Designing a nanobody against a DUF5678 protein

The target is a DUF5678 domain-containing protein from Thermoplasmatales.

Target sequence: MENVALPDDVINSFKKFKNNYEAANKMYSELKDHKGEYVAIDNGKVKGYTETYEDALEKYGNIEGVFIELITDENILWIL

Starting nanobody, numbered sequentially rather than by an antibody scheme: EVQLVESGGGLVQAGGSLRLSCVASGITFESFLLAWYRQPPGNERDWVATIFQFFTYYADSVKGRFTVSRDNAKNTLYLQMNSLEPEDTATYYCWDILQGIWGQGTLVTVSS

Here is the predicted structure of the unmutated complex.
Amino acid sequence: MENVALPDDVINSFKKFKNNYEAANKMYSELKDHKGEYVAIDNGKVKGYTETYEDALEKYGNIEGVFIELITDENILWIL
Amino acid sequence: EVQLVESGGGLVQAGGSLRLSCVASGITFESFLLAWYRQPPGNERDWVATIFQFFTYYADSVKGRFTVSRDNAKNTLYLQMNSLEPEDTATYYCWDILQGIWGQGTLVTVSS
């Protein structure tokens, strides 16, 4: 089945997000010390941790492609 | 396997509203990049809206009238369509870019 193209800016933003998600998986040993907090990752690096999703969005939500997620025992293994 | 099932289409008067749903089954993490497309009768599929995480994007023709959203707990993608016009008549499809799969579509007919 043929793929229909997405706009370039959508594709580029998603690539940044995916790279940050992959970085989060690689650093789980570091992230697990913050269980119950939200992490924000940009450029493959942790930007910070917050107690609530709303705080994470307020501080980091304007960063294009930022990855924000709750740190749990299951975060790293978002498997296909 | 991952499957996408659209629903919520129907016949509506111009100026009306509809809310479309797309339920994903299977592993949901790969559904980060979800999109709505539409195929007007006799025409090609056109991109309508995209969502990943909290980022949303819209085609110019639907900005201000349509809102894409998702409910991760239900593995469901939504398209709220307001101020519908006859040119919005199309079969609406959801699409998961990572899985490369389409749903079967839901028909929206907007009468004048």

All structures and effects on binding here are a model's predictions, presumably reasonable but not measured.

Problem: Trial 1 makes the binder swaps I27F and L33Y in CDR1 and F52M in CDR2. How does it compare with the starting design, the initial baseline?

Solution: It comes out far behind in the prediction and is dropped. Binder L33 lies against target L6 and F14, and binder F52 against target S13, F14 and F17, while binder I27 has no stable partner. Disturbing this mostly nonpolar patch may be the cost, but the variant cannot be placed reliably enough to tell.

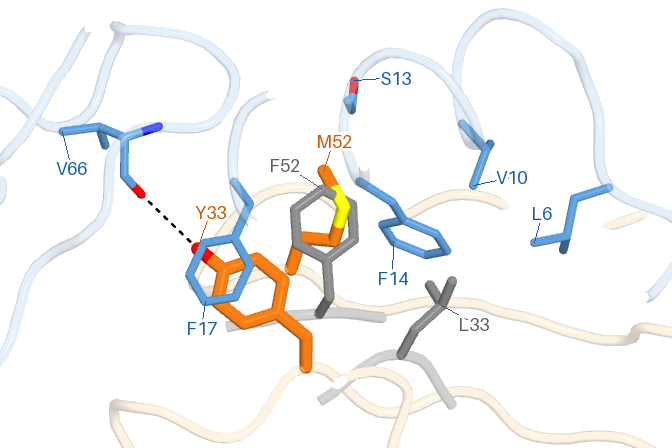
F52M and L33Y are shown with old side chains in gray, new ones in orange, and target residues, including L6, F14 and F17, in blue. These views use one predicted model apiece and draw its polar contacts as dashes; some don't hold up in repeat predictions, and the text doesn't count them.

Problem: Trial 2 replaces three phenylalanines through F29V and F32S in CDR1 and F52A in CDR2. What follows?

Solution: The swaps are expected to reduce affinity greatly, so the baseline stays. Binder F29 only grazes target W78, but binder F32 and F52 both cover target F17. Smaller side chains plausibly leave that helix residue exposed, though no dependable binding arrangement emerges.

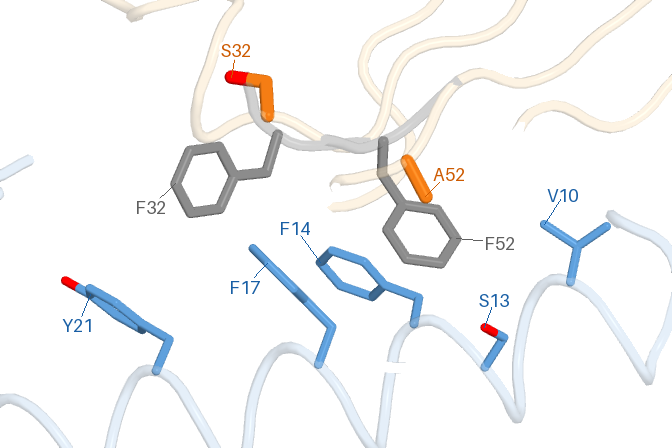
F32S and F52A appear near target F14, F17 and Y21, with the variant laid onto the earlier pose.

Problem: Trial 3 combines F32S, L33F and F52H in the same loops. How does it fare?

Solution: It is computed to be favorable and becomes the baseline. Binder S32 gives up the old contacts with target F17 and Y21, but binder F33 now spans target S13, F14 and F17, and binder H52 meets target F17 and G65. The nanobody shifts, bringing its T28 to target E69 and its E30 and Q53 to target Y53. The new ring at 33 may take over from the one lost at 32, although no swap is tested separately.

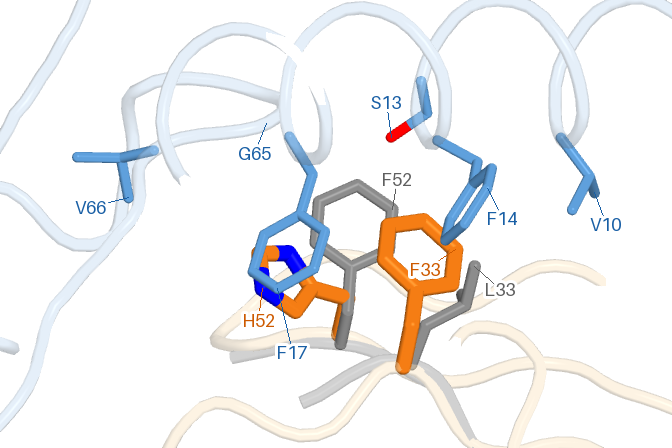
F52H and L33F appear with target F14, F17 and G65, with the old binder laid onto the new pose.

Problem: Trial 4 makes F55I alone in CDR2. What is the effect?

Solution: Predicted affinity is essentially unchanged, and the swap is not kept. Binder F55 rests along target loop residues N62, I63 and E64, whereas isoleucine reaches only N62. A new backbone hydrogen bond between binder F54 and target G61 may offset the loss.

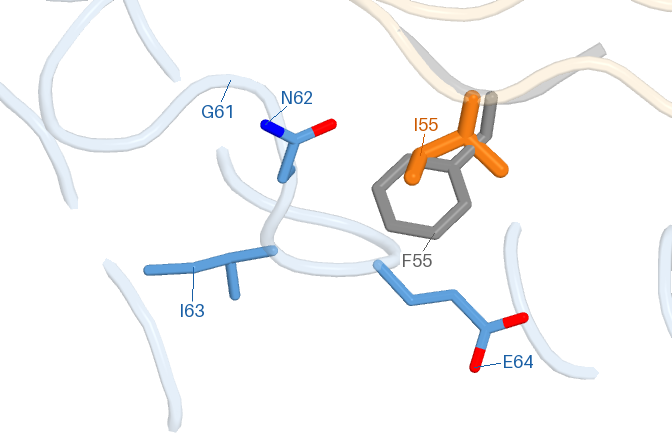
F55I is shown beside target G61, N62, I63 and E64.

Problem: Trial 5 pairs F33N in CDR1 with I97V in CDR3. Does this help or hurt?

Solution: The pair is expected to hurt badly and is discarded. In the baseline, binder F33 and I97 both touch target F14. Asparagine is a small, polar substitute for a ring among target phenylalanines, which suggests a cause, but the variant has no trustworthy pose to confirm it.

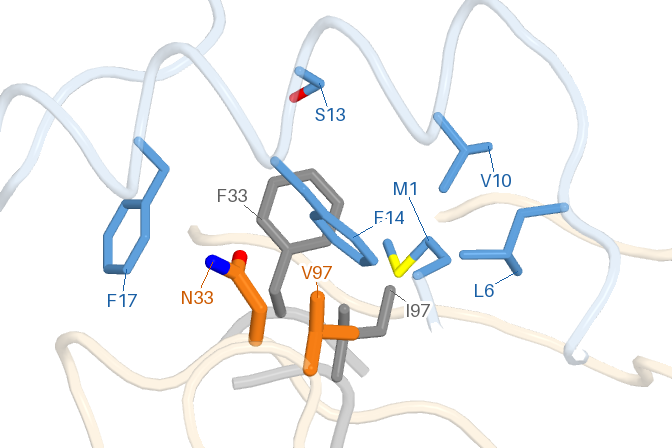
F33N and I97V are shown with target L6, S13, F14 and F17.

Problem: Trial 6 tries F33A in CDR1 with Q53W in CDR2. Where does it land?

Solution: It falls far behind in the prediction, leaving the baseline in place. Alanine removes the ring facing the target helix, and tryptophan replaces a glutamine that hydrogen-bonds to target Y53. Either could be responsible, and the model finds no convincing placement.

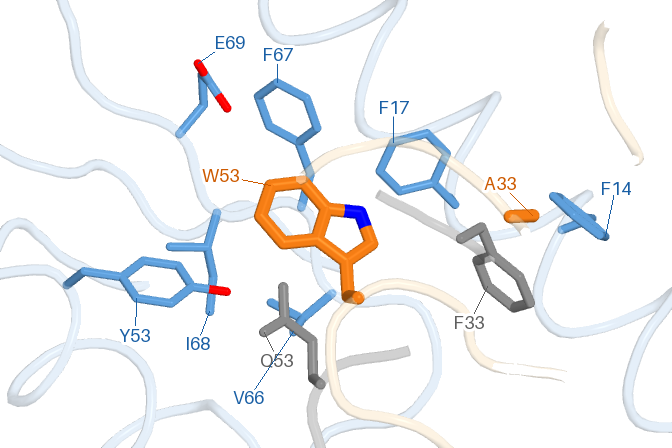
Q53W and F33A appear among target F14, F17, Y53 and I68.

Problem: Trial 7 makes the single CDR1 swap T28L. What happens?

Solution: T28L is expected to enhance affinity and joins the baseline. Threonine sits against target E69, while leucine reaches target loop residue N75. Binder I97 also gains contact with target L6. The longer nonpolar side chain probably fits this site better.

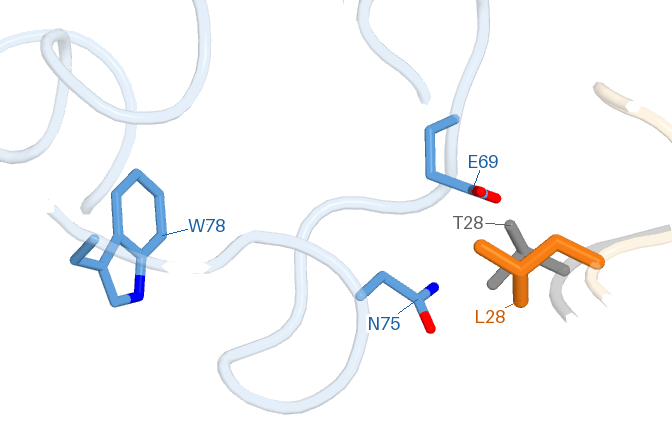
T28L is shown near target E69, N75 and W78.

Problem: Trial 8 removes a negative charge from CDR1 with E30Q. How does it compare?

Solution: The prediction is about level, so binder E30 stays. Both side chains lie against target Y53, and the loss of a backbone hydrogen bond to that residue has no evident cost.

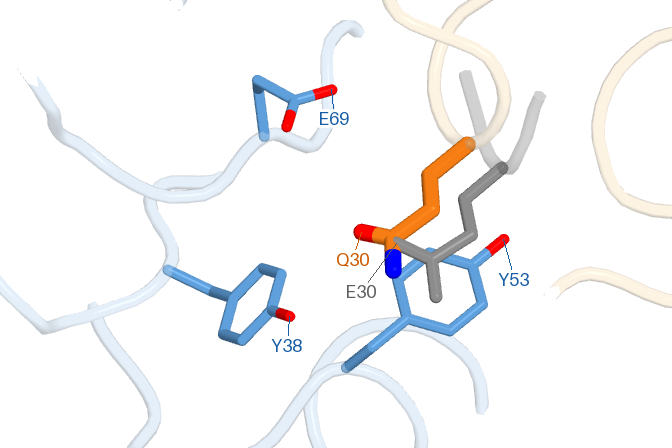
E30Q is shown with target Y38, Y53 and E69.

Problem: Trial 9 changes neighboring CDR2 residues with F54A and F55I. What is the result?

Solution: The pair comes out ahead in the prediction, and both swaps carry forward. Binder F54 touches target L57, G61 and N62, whereas alanine settles on G61 and forms a backbone-to-backbone hydrogen bond with it. Binder I55 touches target N62 and E64, binder H52 gains a hydrogen bond to the backbone of target V66, and binder E30 reaches target Y38. Less bulk may let the two loops fit more closely. F55I alone is neutral on an earlier baseline, which points to F54A or the combination.

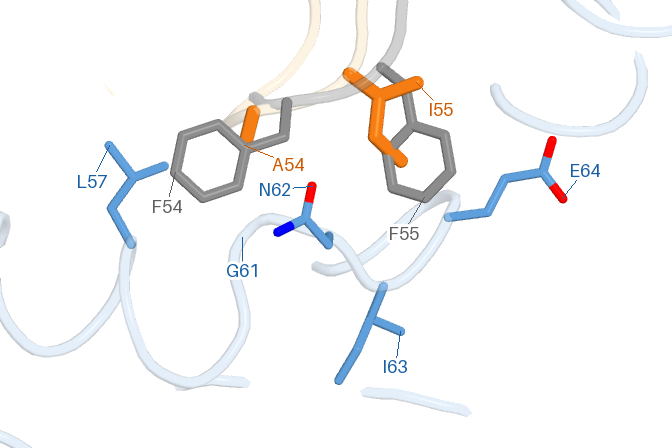
F55I and F54A appear beside target L57, G61, N62 and E64.

Problem: Trial 10 combines S31R in CDR1 with T50V and Y57F in CDR2. How does it do?

Solution: The set is computed to be unfavorable and is not adopted. Binder R31 trades serine's hydrogen bond to target E69 for a salt bridge, and binder V50 keeps the contact with target V10. Lacking a hydroxyl, binder F57 loses the hydrogen bonds to target S13 and E64, while binder L28 and E30 also lose contacts. These losses may outweigh the salt bridge.

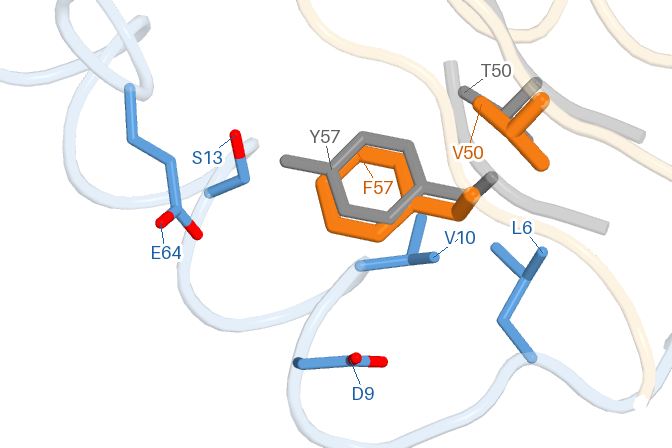
Y57F and T50V are shown with target D9, V10, S13 and E64.

Problem: Trial 11 alters a charge in each CDR through E30Q, Y57R and G100D. What is the net effect?

Solution: Expected affinity hardly moves, and the baseline holds. Binder R57 replaces tyrosine's hydrogen bonds with salt bridges to target D9 and E64. Binder Q30 lacks the hydrogen bond that glutamate now makes to target Y38, and binder D100 merely brushes target M1. A gain and a loss may be cancelling.

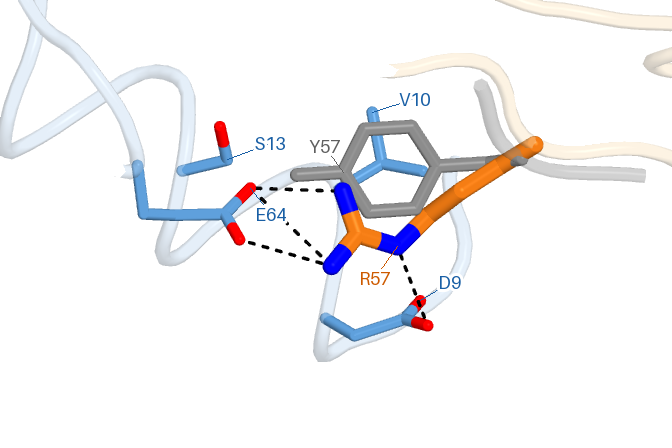
Y57R is shown with target D9, V10, S13 and E64.

Problem: Trial 12 makes S31N, Q53G and G100D, again one per CDR. What does the model predict?

Solution: A large drop in affinity is expected, so none is kept. Binder Q53 hydrogen-bonds to target Y53 and nestles among target G61, V66 and I68, a space glycine cannot fill. Binder N31 bonds to the backbone of target I68 instead of to target E69, and binder D100 finds no lasting partner. The swaps at 31 and 53 are therefore the likelier causes.

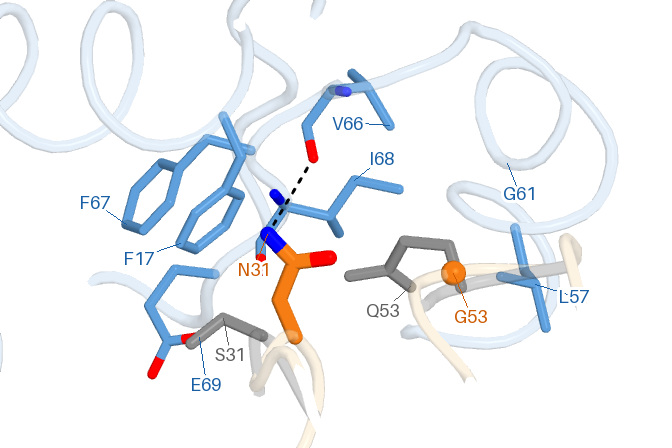
S31N and Q53G appear near target G61, V66, I68 and E69.

Problem: Trial 13 tests I97V by itself in CDR3. What changes?

Solution: The swap is computed to be neutral and is left out. Valine keeps the contact with target F14 but no longer reaches target L6, while binder F33 picks up target V10. This tolerance suggests that F33N is the main liability in trial 5.

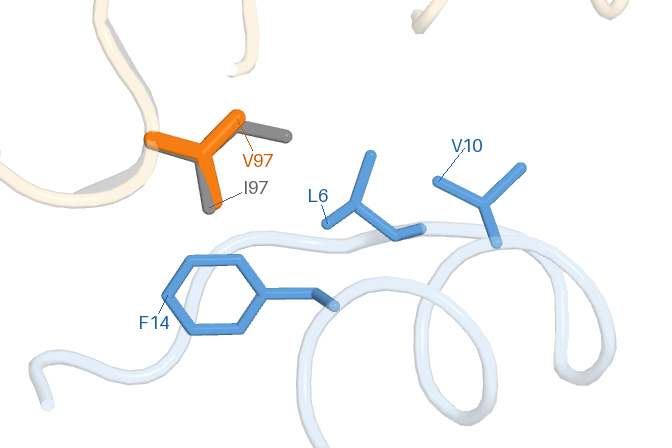
I97V is shown beside target L6, V10 and F14.

Problem: Trial 14 puts L28Q and S31L into CDR1. How does the pair fare?

Solution: It comes out behind in the prediction and is set aside. Binder Q28 only skims target E69 and N75, where leucine sits firmly. Binder L31 adds contact with target F17, but its side chain cannot hydrogen-bond to target E69, and binder E30 loses target Y38. The added nonpolar contact apparently does not repay these losses.

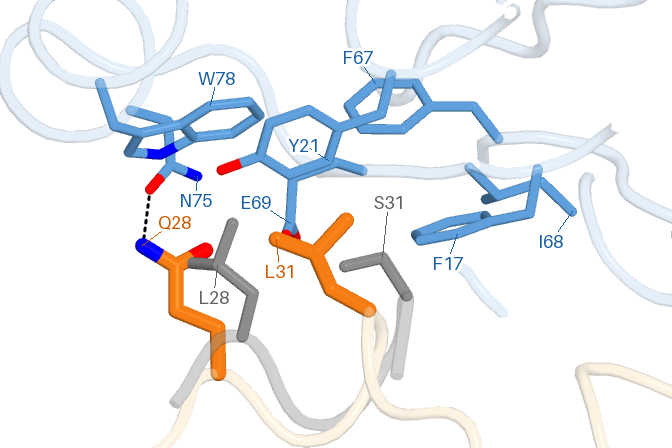
S31L and L28Q appear with target F17, F67, E69 and N75.

Problem: Trial 15 applies E30Q alone to CDR1 of the current baseline. What is the outcome?

Solution: This time the swap is expected to hurt, and glutamate stays. Glutamine keeps the contact with target Y53 and replaces a close like-charge pairing with target E69 by a hydrogen bond, which sounds helpful. However, it gives up the hydrogen bond and packing with target Y38. Binder E30 has neither in trial 8, which may explain why the same swap is neutral there.

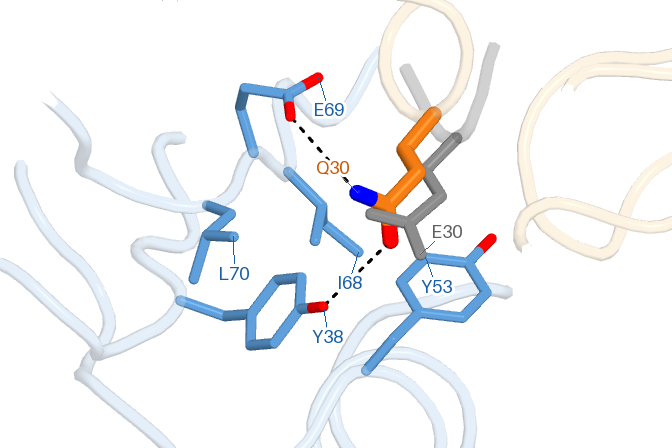
E30Q is shown among target Y38, Y53, I68 and E69.

Problem: Trial 16 combines S31G in CDR1 with I55T in CDR2. How does it compare?

Solution: It is computed to be strongly unfavorable, so the baseline is unchanged. Glycine loses serine's hydrogen bond to target E69, and threonine makes only glancing contact with the target loop around N62. Binder L28, Y37 and H52 also lose contacts, suggesting a wider loosening that cannot be assigned to either swap.

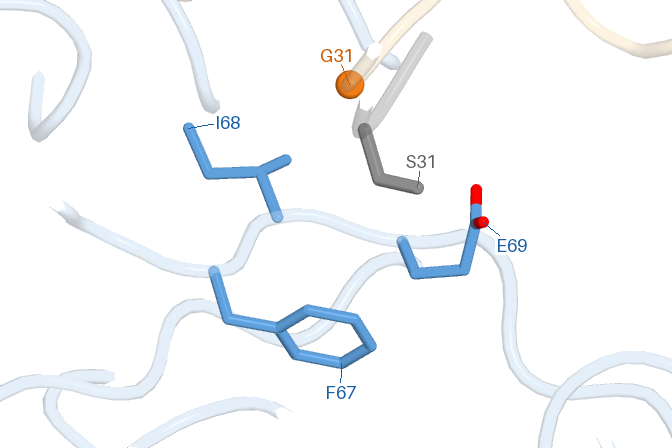
S31G is shown beside target F67, I68 and E69.

Problem: Trial 17 pairs Y57R in CDR2 with I97V in CDR3. What follows?

Solution: The pair is expected to enhance affinity and forms the new baseline. Binder R57 gives up tyrosine's hydrogen bond to target S13 but stays against target V10 and forms salt bridges with target D9 and E64. Binder V97 retains target F14. Since I97V alone is neutral on the same baseline, the gain most likely comes from placing a positive charge between two acidic residues.

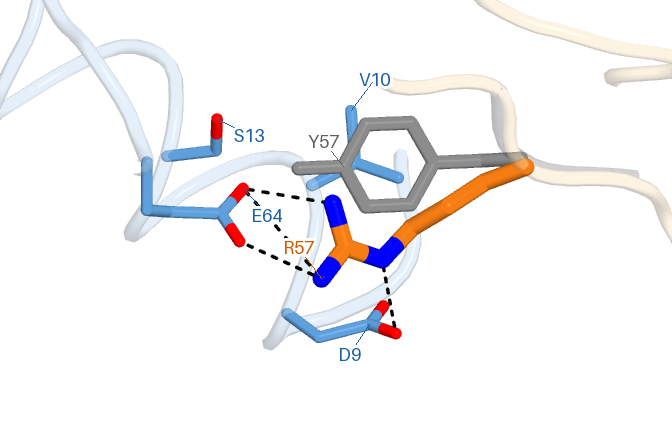
Y57R appears among target D9, V10, S13 and E64.

Problem: Trial 18 makes the adjacent CDR1 swaps E30Q and S31F. How does it do?

Solution: It ends up far behind in the prediction and is rejected. Neither new residue holds a contact, so the hydrogen bonds to target Y38 and E69 disappear, and binder L28 leaves target E69 and N75. A bulky ring in place of serine may push CDR1 away, compounding the cost of E30Q.

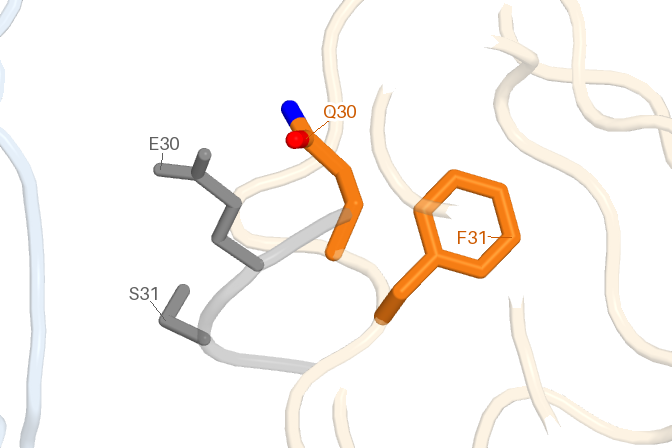
E30Q and S31F are shown with the old binder laid onto the new pose and no target residue close enough to draw.

The best design overall comes from trial 17 and is far ahead of the start in the prediction, with a confidently modelled interface. It carries T28L, F32S, L33F, F52H, F54A, F55I, Y57R and I97V.

Final sequence: EVQLVESGGGLVQAGGSLRLSCVASGILFESSFLAWYRQPPGNERDWVATIHQAITRYADSVKGRFTVSRDNAKNTLYLQMNSLEPEDTATYYCWDVLQGIWGQGTLVTVSS

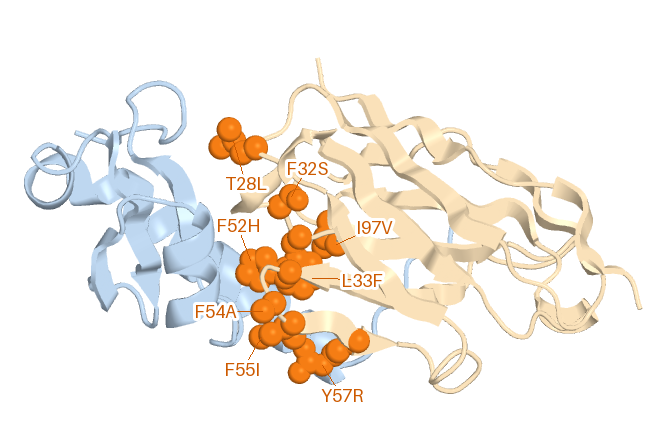
The whole final complex is shown with the target in pale blue, the binder in pale orange, and side chains that differ from the start as orange spheres.

The predictions favor a nonpolar center against this target. Binder F33, V97 and L98 cover the target helix around F14 and F17, while binder framework residues Y37, W47, W95 and W102 hold the target's stretch from V4 to P7. In CDR2, they favor histidine at 52 and a small residue at 54, both bonding to the target's loop backbone, with a nonpolar side chain at 55. Glutamine at 53 suits target Y53, and arginine at 57 suits target D9 and E64. In CDR1, they favor leucine at 28, glutamate at 30 facing target Y38, and serine at 31 facing target E69.

The changes to avoid are a small or polar residue at binder position 33, loss of glutamate at 30 once it reaches target Y38, and replacement of binder S31 or Q53. Every variant that alters those last two is computed to be unfavorable, though at 31, 33 and 53 the evidence always comes from several swaps made together.